# Mutations at the interface of an antibody Fv and a DUF4387 protein

The target is a DUF4387 family protein from Alphaproteobacteria. Its site combines strands bearing hydrophobic and basic side chains with neighbouring loops.

Target sequence: MAKLKDVARYVRSKAAGPFWITVDIFFPSRDVYDISRDAAGLATTAIEQALRLDPGSAKRVDVPDLAVIKYAYPRRHAQGGAFERDMHGGQQFVPLLELEI

Starting Fv: VH: QVQLVQSGAEVKKPGSSVKVSCKASGGTLNNYVVNWVRQAPGQGLEWMGGILPIFGLTNYAQKFQGRVTITADKSTSTAYMELSSLRSEDTAVYYCARDLSLYPYGPNAMGVWGQGTTVTVSS VL: QSVLTQPPSASGTPGQRVTISCSGSSSNIGKMDVNWYQQLPGTAPKLLIYDNDERPSGVPDRFSGSKSGTSASLAISGLQSEDEADYYCAAVDEDRPAWVFGGGIKLTVL

Here is the predicted structure of the unmutated complex.
């Protein structure tokens, strides 16, 4: 089992308007993406658990030509913009770095 | 640099539906929230809903829930707003507006606006 | 009735400073950043201020925003005739949830 931080080239998150957070996982190549995409740790349910989201609240979209997996979920603090500014939306990905995949 | 070009003016009868399009040129809509905002004659701005096209995620203002459908075609970078069961009070200019995109964080702000589409509902 | 409250009109003379107010509640301005939109007659709105006090490229620095508690203000210094427009405040209301706007304020430059 490998940790996401050791397989991915880059992991980021950001706000998508006031209602959603997106998380992008960039792989170093199409080959690494093809090997990794079906890993249990990258299933939407595993991402929901790692990020402590409500079950079923996240969606996944693959962009194979860019070797990217994208996730979106409701901002738990979309109703509190101060949390987004304080937490940067951009740090939502951090719990995923140690995720076994 | 990105421009949003909306479909032309519409005249509709009460009880019918209208579907307004919003196409991006010089950029894409797919990774951005696209909002729909209307303005009745002599009135202020009213948010109707928005879409994040890459995921197909939508959010609607409660007032329009059940009458509005917002969709997008990712291949053409075009968003659509359909309003059904039209009434005379739905006469307005309808705008699409894309969120301002600043890497790595985008502000929650409608930074790029379409030119507006006038919808007139009359008997 | 708009969710955010703005006076219906304001006026000033060229060169003066004008402050335009916007009142909300703890479910919107009290928790969320405020944006300002300028709408010139016959045109689409234009983003003027975002995140309470930030200016997009191309907006002169004589426009400034601030927020205190559940209220926000737009200040225009060095008032010019081309500033005659409608001005809308906006924020997310957490309880709806939705974008909510002020009713708009018509600024006349005398």
């Amino acid at each position: 089992m490998a940790k996401l931080k050791d397989v991915a080239r880059y992991v980021r998150s950001k706000a998508a308007g006031p209602f959603w957070i997106t998380v992008d996982i960039f792989f170093p190549s199409r080959d690494v993406y093809d090997i990794s995409r079906d890993a249990a740790g990258l299933a939407t349910t595993a991402i929901e658990q790692a990020l402590r989201l409500d079950p079923g609240s996240a969606k996944r979209v693959d962009v194979p030509d860019l070797a990217v997996i994208k996730y979106a979920y409701p901002r738990r603090h979309a109703q509190g913009g101060a949390f987004e500014r304080d937490m940067h939306g951009g740090q939502q990905f951090v719990p995923l770095l140690e995720l076994e995949i | 640099q990105v421009q949003l070009v909306q479909s032309g003016a519409e005249v509709k009868k009460p009880g019918s539906s209208v579907k307004v399009s919003c196409k991006a040129s010089g950029g894409t809509l797919n990774n951005y929230v696209v909002n729909w905002v209307r303005q009745a004659p002599g009135q202020g701005l009213e948010w109707m809903g928005g879409i994040l096209p890459i995921f197909g995620l939508t959010n609607y203002a409660q007032k329009f829930q059940g009458r509005v459908t917002i969709t997008a075609d990712k291949s053409t970078s075009t968003a659509y707003m359909e309003l059904s069961s039209l009434r005379s009070e739905d006469t307005a200019v309808y705008y699409c507006a894309r969120d301002l995109s600043l890497y790595p964080y985008g502000p929650n702000a409608m930074g790029v606006w379409g030119q507006g589409t006038t919808v007139t509902v009359s008997s | 009735q708009s969710v955010l409250t703005q006076p219906p009109s304001a006026s000033g003379t060229p060169g003066q400073r004008v402050t335009i107010s916007c009142s909300g509640s703890s479910s919107n301005i009290g928790k969320m950043d405020v944006n300002w939109y300028q709408q010139l007659p016959g045109t689409a709105p234009k983003l003027l201020i975002y995140d309470n006090d930030e200016r997009p490229s191309g907006v002169p620095d004589r426009f400034s925003g601030s927020k205190s508690g559940t209220s926000a203000s737009l200040a225009i210094s060095g008032l010019q005739s081309e500033d005659e427009a409608d001005y809308y405040c906006a924020a997310v209301d957490e309880d709806r949830p939705a974008w909510v706007f002020g009713g708009g304020i018509k600024l006349t430059v005398l």

All structures and binding effects described here come from computation rather than experiment. Numbering is sequential along each chain, and "the parent" means the best design so far.

Initially, heavy-chain F55 lies against target T22, K59, V61, K70, Y71 and A72, and heavy-chain L57 against W20 and K59. Heavy-chain Y103 hydrogen-bonds to target Y10, while CDR-L3 covers target P18 and F19.

## 1. Heavy-chain L57Q and light-chain K31R

The L57Q/K31R mutant is assessed first, and its predicted binding is far weaker than the parent's. Heavy-chain L57 originally contacts target W20 and K59, while light-chain K31 grazes A82. The mutant cannot be placed reliably. Polar glutamine may suit the tryptophan surface poorly, but neither mutation is isolated.

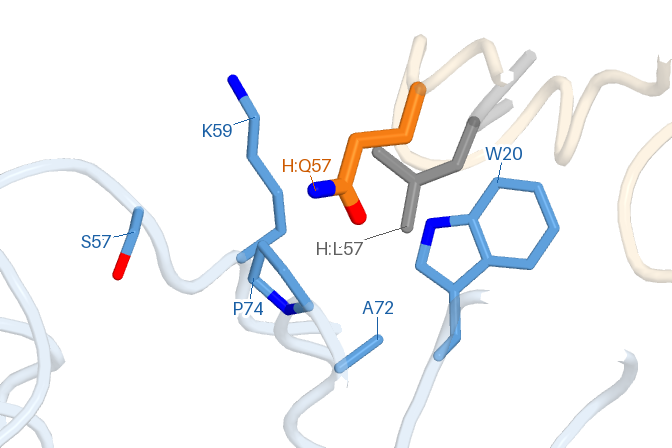
Heavy-chain L57Q is shown with the old side chain gray, the new one orange, and target residues including W20 and K59 blue. Only one of the repeated predictions is pictured each time, with dashes for its possible hydrogen bonds; a bond that most other predictions lack is treated as absent in the text.

## 2. Light-chain M32Q

With M32Q, the Fv is predicted to grip the target about as well as before. Neither side chain at this CDR-L1 position makes a persistent contact, which may explain the tolerance. Light-chain K31 gains contact with target Q79, but the parent is retained.

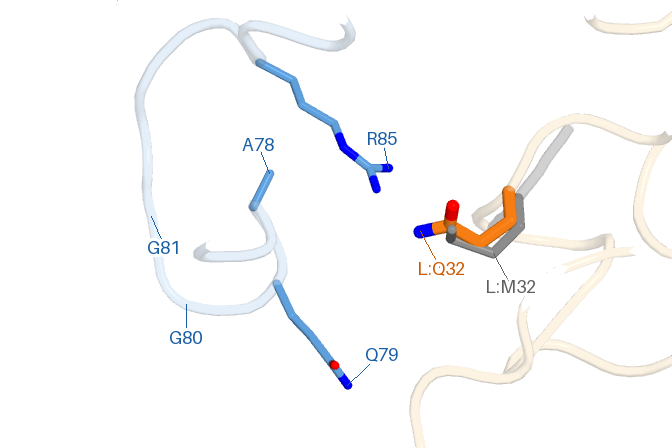
Light-chain M32Q is shown with target A78, Q79 and R85.

## 3. Heavy-chain F55W

F55W appears to impair modelled binding. Phenylalanine fits against the target strands around V61 and A72, whereas the tryptophan mutant has no dependable placement. The larger ring may be too bulky for this patch.

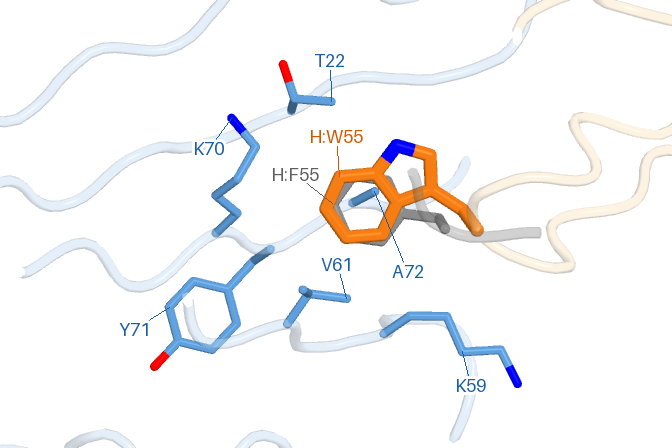
Heavy-chain F55W is shown with target T22, V61, K70 and A72.

## 4. Heavy-chain Y105L and light-chain M32I

The Y105L/M32I mutant, set against the parent, is computed to be an equivalent binder. Heavy-chain residue 105 loses its contact with target H88, and light-chain residue 32, previously unengaged, just brushes M87. These contacts may be minor or may offset each other. Neither mutation is kept.

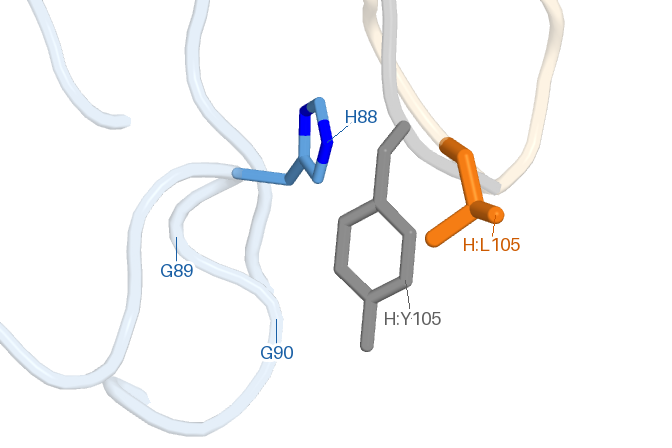
Heavy-chain Y105L is shown with target H88, G89 and G90.

## 5. Heavy-chain F55M

With F55M in place, predicted engagement of the target improves, and this mutant becomes the parent. Methionine gives up target T22, keeps K59, V61, K70, Y71 and A72, and adds a hydrogen bond from its backbone to K59.

The Fv shifts: heavy-chain W47 moves from target F19 to P18, heavy-chain I54 reaches K70, and heavy-chain Y105 reaches R12. A flexible hydrophobic side chain plausibly lets CDR-H2 settle against the strands more easily than a rigid ring does.

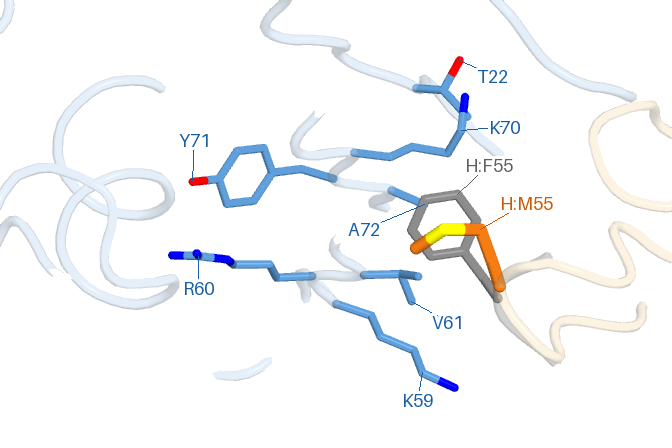
Heavy-chain F55M is shown with target K59, V61, K70, Y71 and A72.

## 6. Heavy-chain L57M

Our model suggests that L57M greatly hinders recognition. In this parent leucine touches only target W20, while methionine also reaches K59, A72, Y73 and P74. However, heavy-chain Y103 loses its hydrogen bond to target Y10. That loss may contribute, since the broader packing does not explain the decline.

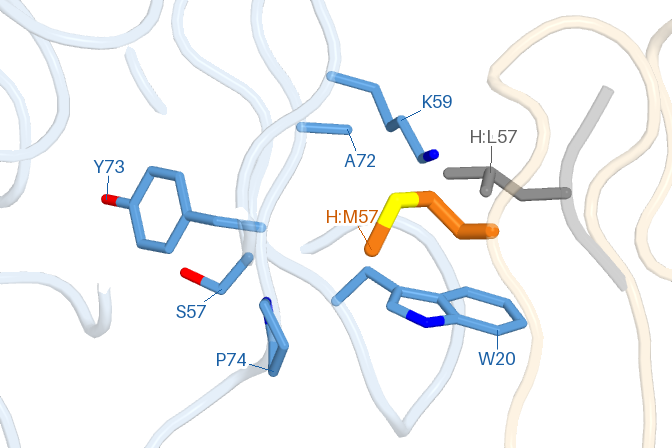
Heavy-chain L57M is shown with target W20, K59, Y73 and P74.

## 7. Heavy-chain M55Y

For the M55Y mutant, computed binding is far weaker than the parent's. Tyrosine regains target T22 but loses Y71 and the backbone hydrogen bond to K59. The Fv moves and several starting contacts return, suggesting that a ring here undoes the arrangement methionine allows.

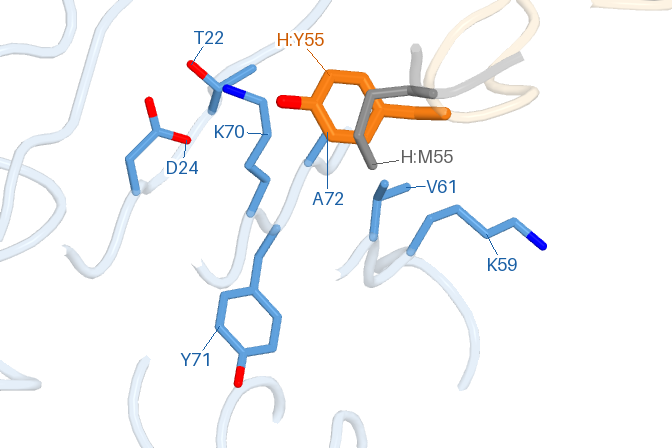
Heavy-chain M55Y is shown with target T22, K59, V61 and K70.

## 8. Heavy-chain Y103M

With Y103M, the Fv is expected to grip the target far less well. The CDR-H3 tyrosine hydrogen-bonds to target Y10, whereas methionine finds no lasting partner. A new contact between heavy-chain I54 and target V61 apparently cannot replace this anchor.

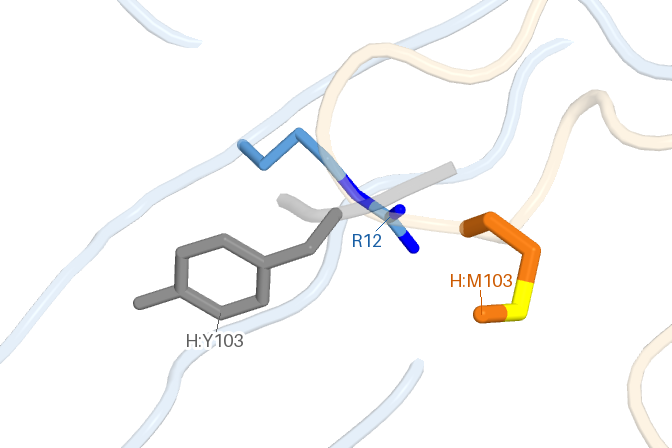
Heavy-chain Y103M is shown with target R12, the parent being overlaid on the mutant's pose.

## 9. Heavy-chain Y105R

Y105R appears to impair predicted binding severely. Tyrosine rests against target R12 and K14, whereas arginine brings a positive charge close to R12, probably causing repulsion. The bond from heavy-chain Y103 to target Y10 also disappears.

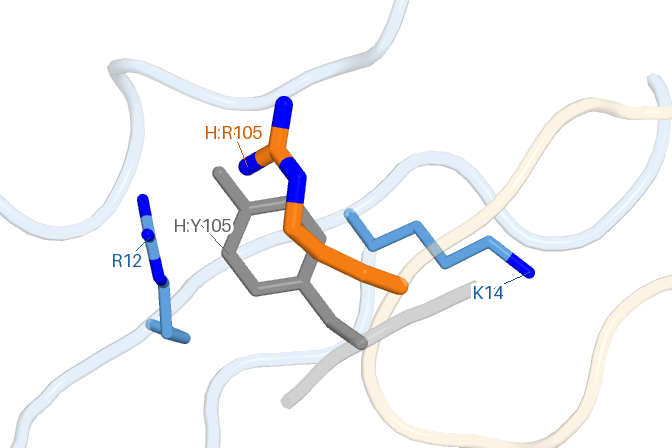
Heavy-chain Y105R is shown with target R12 and K14.

## 10. Heavy-chain M55Y and N108F

Compared with the parent, M55Y/N108F is a much weaker binder in the model. Residue 55 again loses its bond to target K59 as the Fv shifts. Heavy-chain N108 touches target A15 and G17 and hydrogen-bonds to the G17 backbone; phenylalanine touches G17 and P18 without that bond. Because M55Y alone is already very costly, the share due to N108F is unclear.

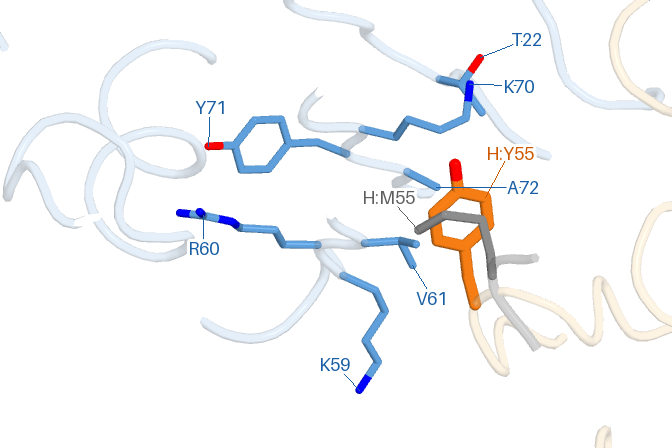
Heavy-chain M55Y is shown with target T22, K59, V61 and A72.

## 11. Heavy-chain L57F and light-chain P97V

With L57F and P97V in place, modelled engagement is far poorer than the parent's. Heavy-chain L57 normally meets target W20, and light-chain P97 meets F19. No trustworthy arrangement emerges for the mutant, so added bulk in CDR-H2 and loss of proline's rigidity in CDR-L3 both remain possible causes.

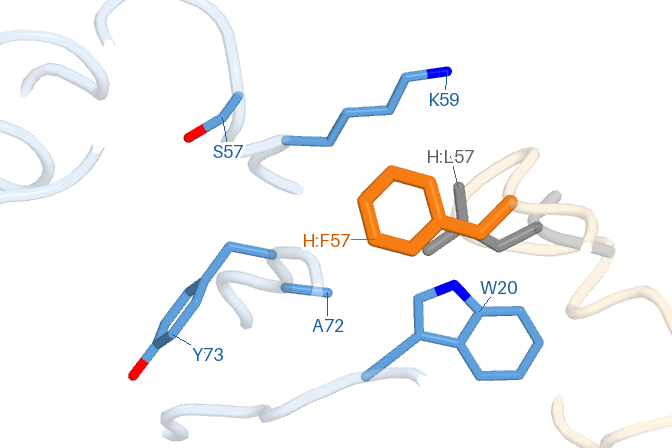
Heavy-chain L57F is shown with target W20, K59 and Y73.

## 12. Light-chain V92L

Our model suggests that V92L strongly hinders recognition. Both side chains contact target P18, but heavy-chain Y103 switches its hydrogen bond from target Y10 to T22, and heavy-chain V33 and N108 lose target A16 and A15, respectively. The longer leucine may disturb how this stretch of the target sits between the antibody chains.

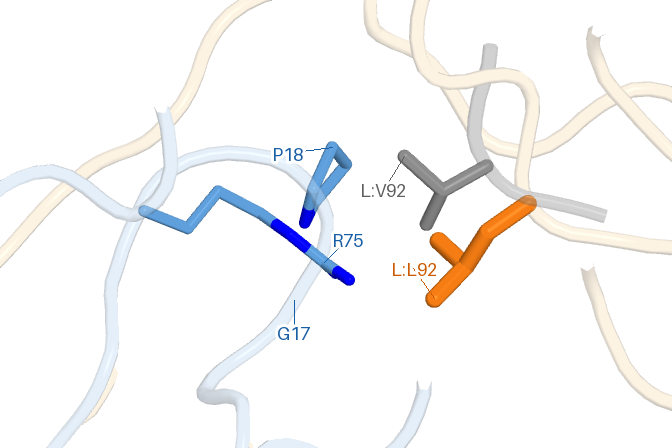
Light-chain V92L is shown with target G17, P18 and R75.

## 13. Light-chain D51Y and V92R

The D51Y/V92R mutant is assessed here, and its predicted binding is far weaker than the parent's. Light-chain D51 has no stable target contact, while V92 sits against target P18. The mutant's placement is uncertain. A long, charged arginine probably fits poorly beside that proline, although D51Y may also contribute.

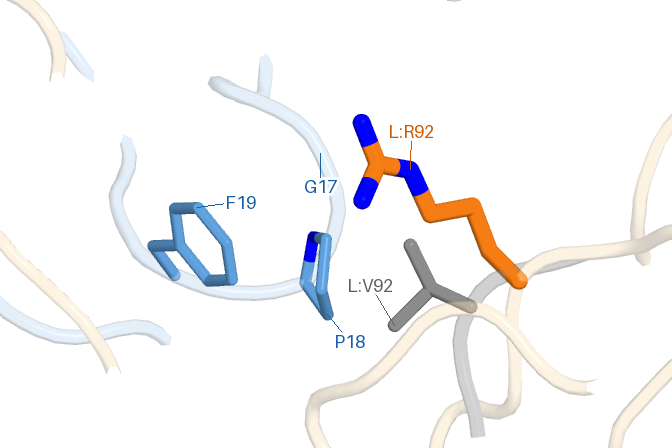
Light-chain V92R is shown with target G17, P18 and F19.

## 14. Heavy-chain M55Y and Y105F

With M55Y and Y105F, the computed grip on the target is much worse. Residue 55 loses target K70, Y71 and the bond to K59, and residue 105 leaves R12 and K14. The Fv shifts, and CDR-H3 forfeits its hydrogen bonds to target Y10 and G17. The effect of removing the Y105 hydroxyl is not resolved, since M55Y alone also fares very poorly.

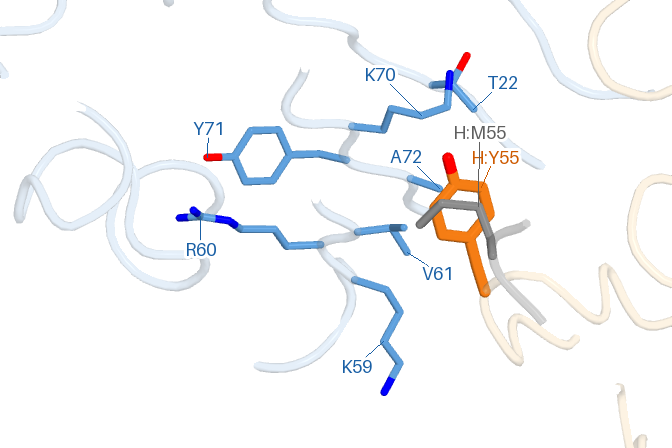
Heavy-chain M55Y is shown with target K59, V61, K70 and A72.

## 15. Heavy-chain L57M and P104D

Together, L57M and P104D appear to improve predicted binding greatly, and both join F55M in the new parent. Residue 57 again extends from target W20 to K59, A72, Y73 and P74. Heavy-chain P104 only skims target R12 and F26, whereas D104 hydrogen-bonds through its backbone to K14. The Fv repositions, and the heavy-chain G56 backbone bonds to target K59.

Since L57M alone is strongly unfavorable, P104D makes the difference in that background, although it is untested by itself. Replacing proline frees a backbone amide and loosens the loop, and a negative charge plausibly suits target R12 and K14.

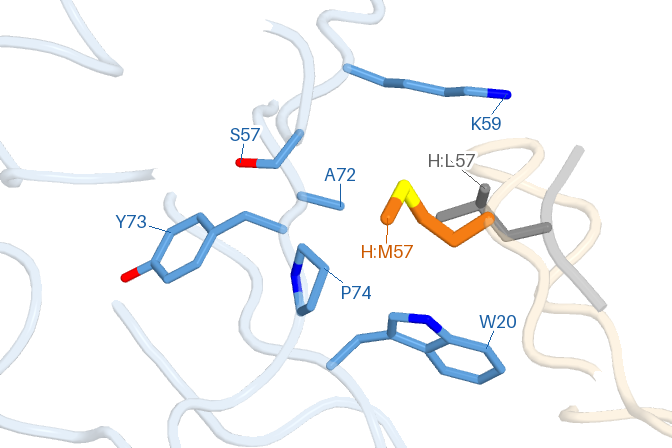
Heavy-chain L57M is shown with target W20, K59, A72, Y73 and P74.

## 16. Heavy-chain M57F

The M57F mutant, set against the new parent, is predicted to be a far weaker binder. Phenylalanine keeps methionine's partners and adds target A58, but heavy-chain M55 loses target Y71 and heavy-chain N59 loses W20. The ring may gain its contacts by displacing its neighbours.

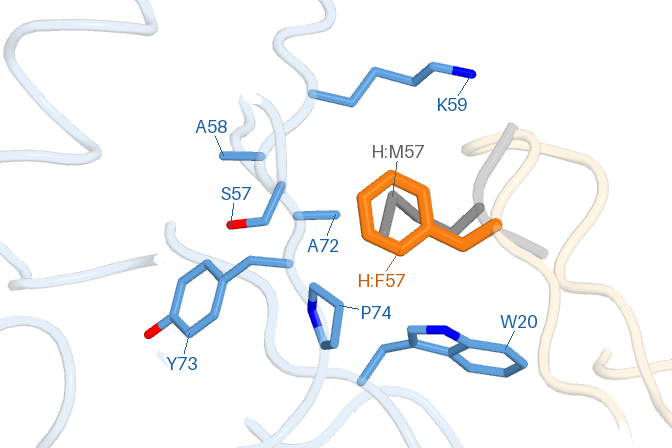
Heavy-chain M57F is shown with target W20, A58, K59 and Y73.

## The best design and what the target favors

Mutant 15 is the best overall. It carries heavy-chain F55M, L57M and P104D, has a confidently modelled interface, and is predicted to bind far better than the starting Fv.

Final Fv: VH: QVQLVQSGAEVKKPGSSVKVSCKASGGTLNNYVVNWVRQAPGQGLEWMGGILPIMGMTNYAQKFQGRVTITADKSTSTAYMELSSLRSEDTAVYYCARDLSLYDYGPNAMGVWGQGTTVTVSS VL: QSVLTQPPSASGTPGQRVTISCSGSSSNIGKMDVNWYQQLPGTAPKLLIYDNDERPSGVPDRFSGSKSGTSASLAISGLQSEDEADYYCAAVDEDRPAWVFGGGIKLTVL

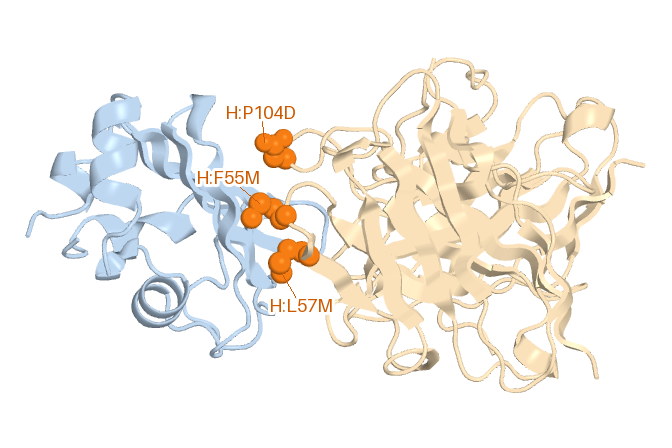
The final complex is shown with the target pale blue, the binder pale orange, and the side chains of heavy-chain F55M, L57M and P104D as orange spheres.

Against the target strands, the predictions favor flexible hydrophobic side chains in CDR-H2: heavy-chain M55 over target V61 and K70 to A72, and heavy-chain M57 over W20 and A72 to P74, the latter only when accompanied by D104. In CDR-H3, they favor that aspartate near target K14 and tyrosine at heavy-chain 103, which in the final design hydrogen-bonds to target G17 and K70. Around target P18 and F19, they favor compact light-chain V92, with light-chain P97 and W99 and heavy-chain N108 completing the contact.

The predictions argue against aromatic rings at heavy-chain 55 and 57, positive charge at heavy-chain 105, and larger side chains at light-chain 92. Extra local packing appears to be of little use when it costs hydrogen bonds or contacts elsewhere.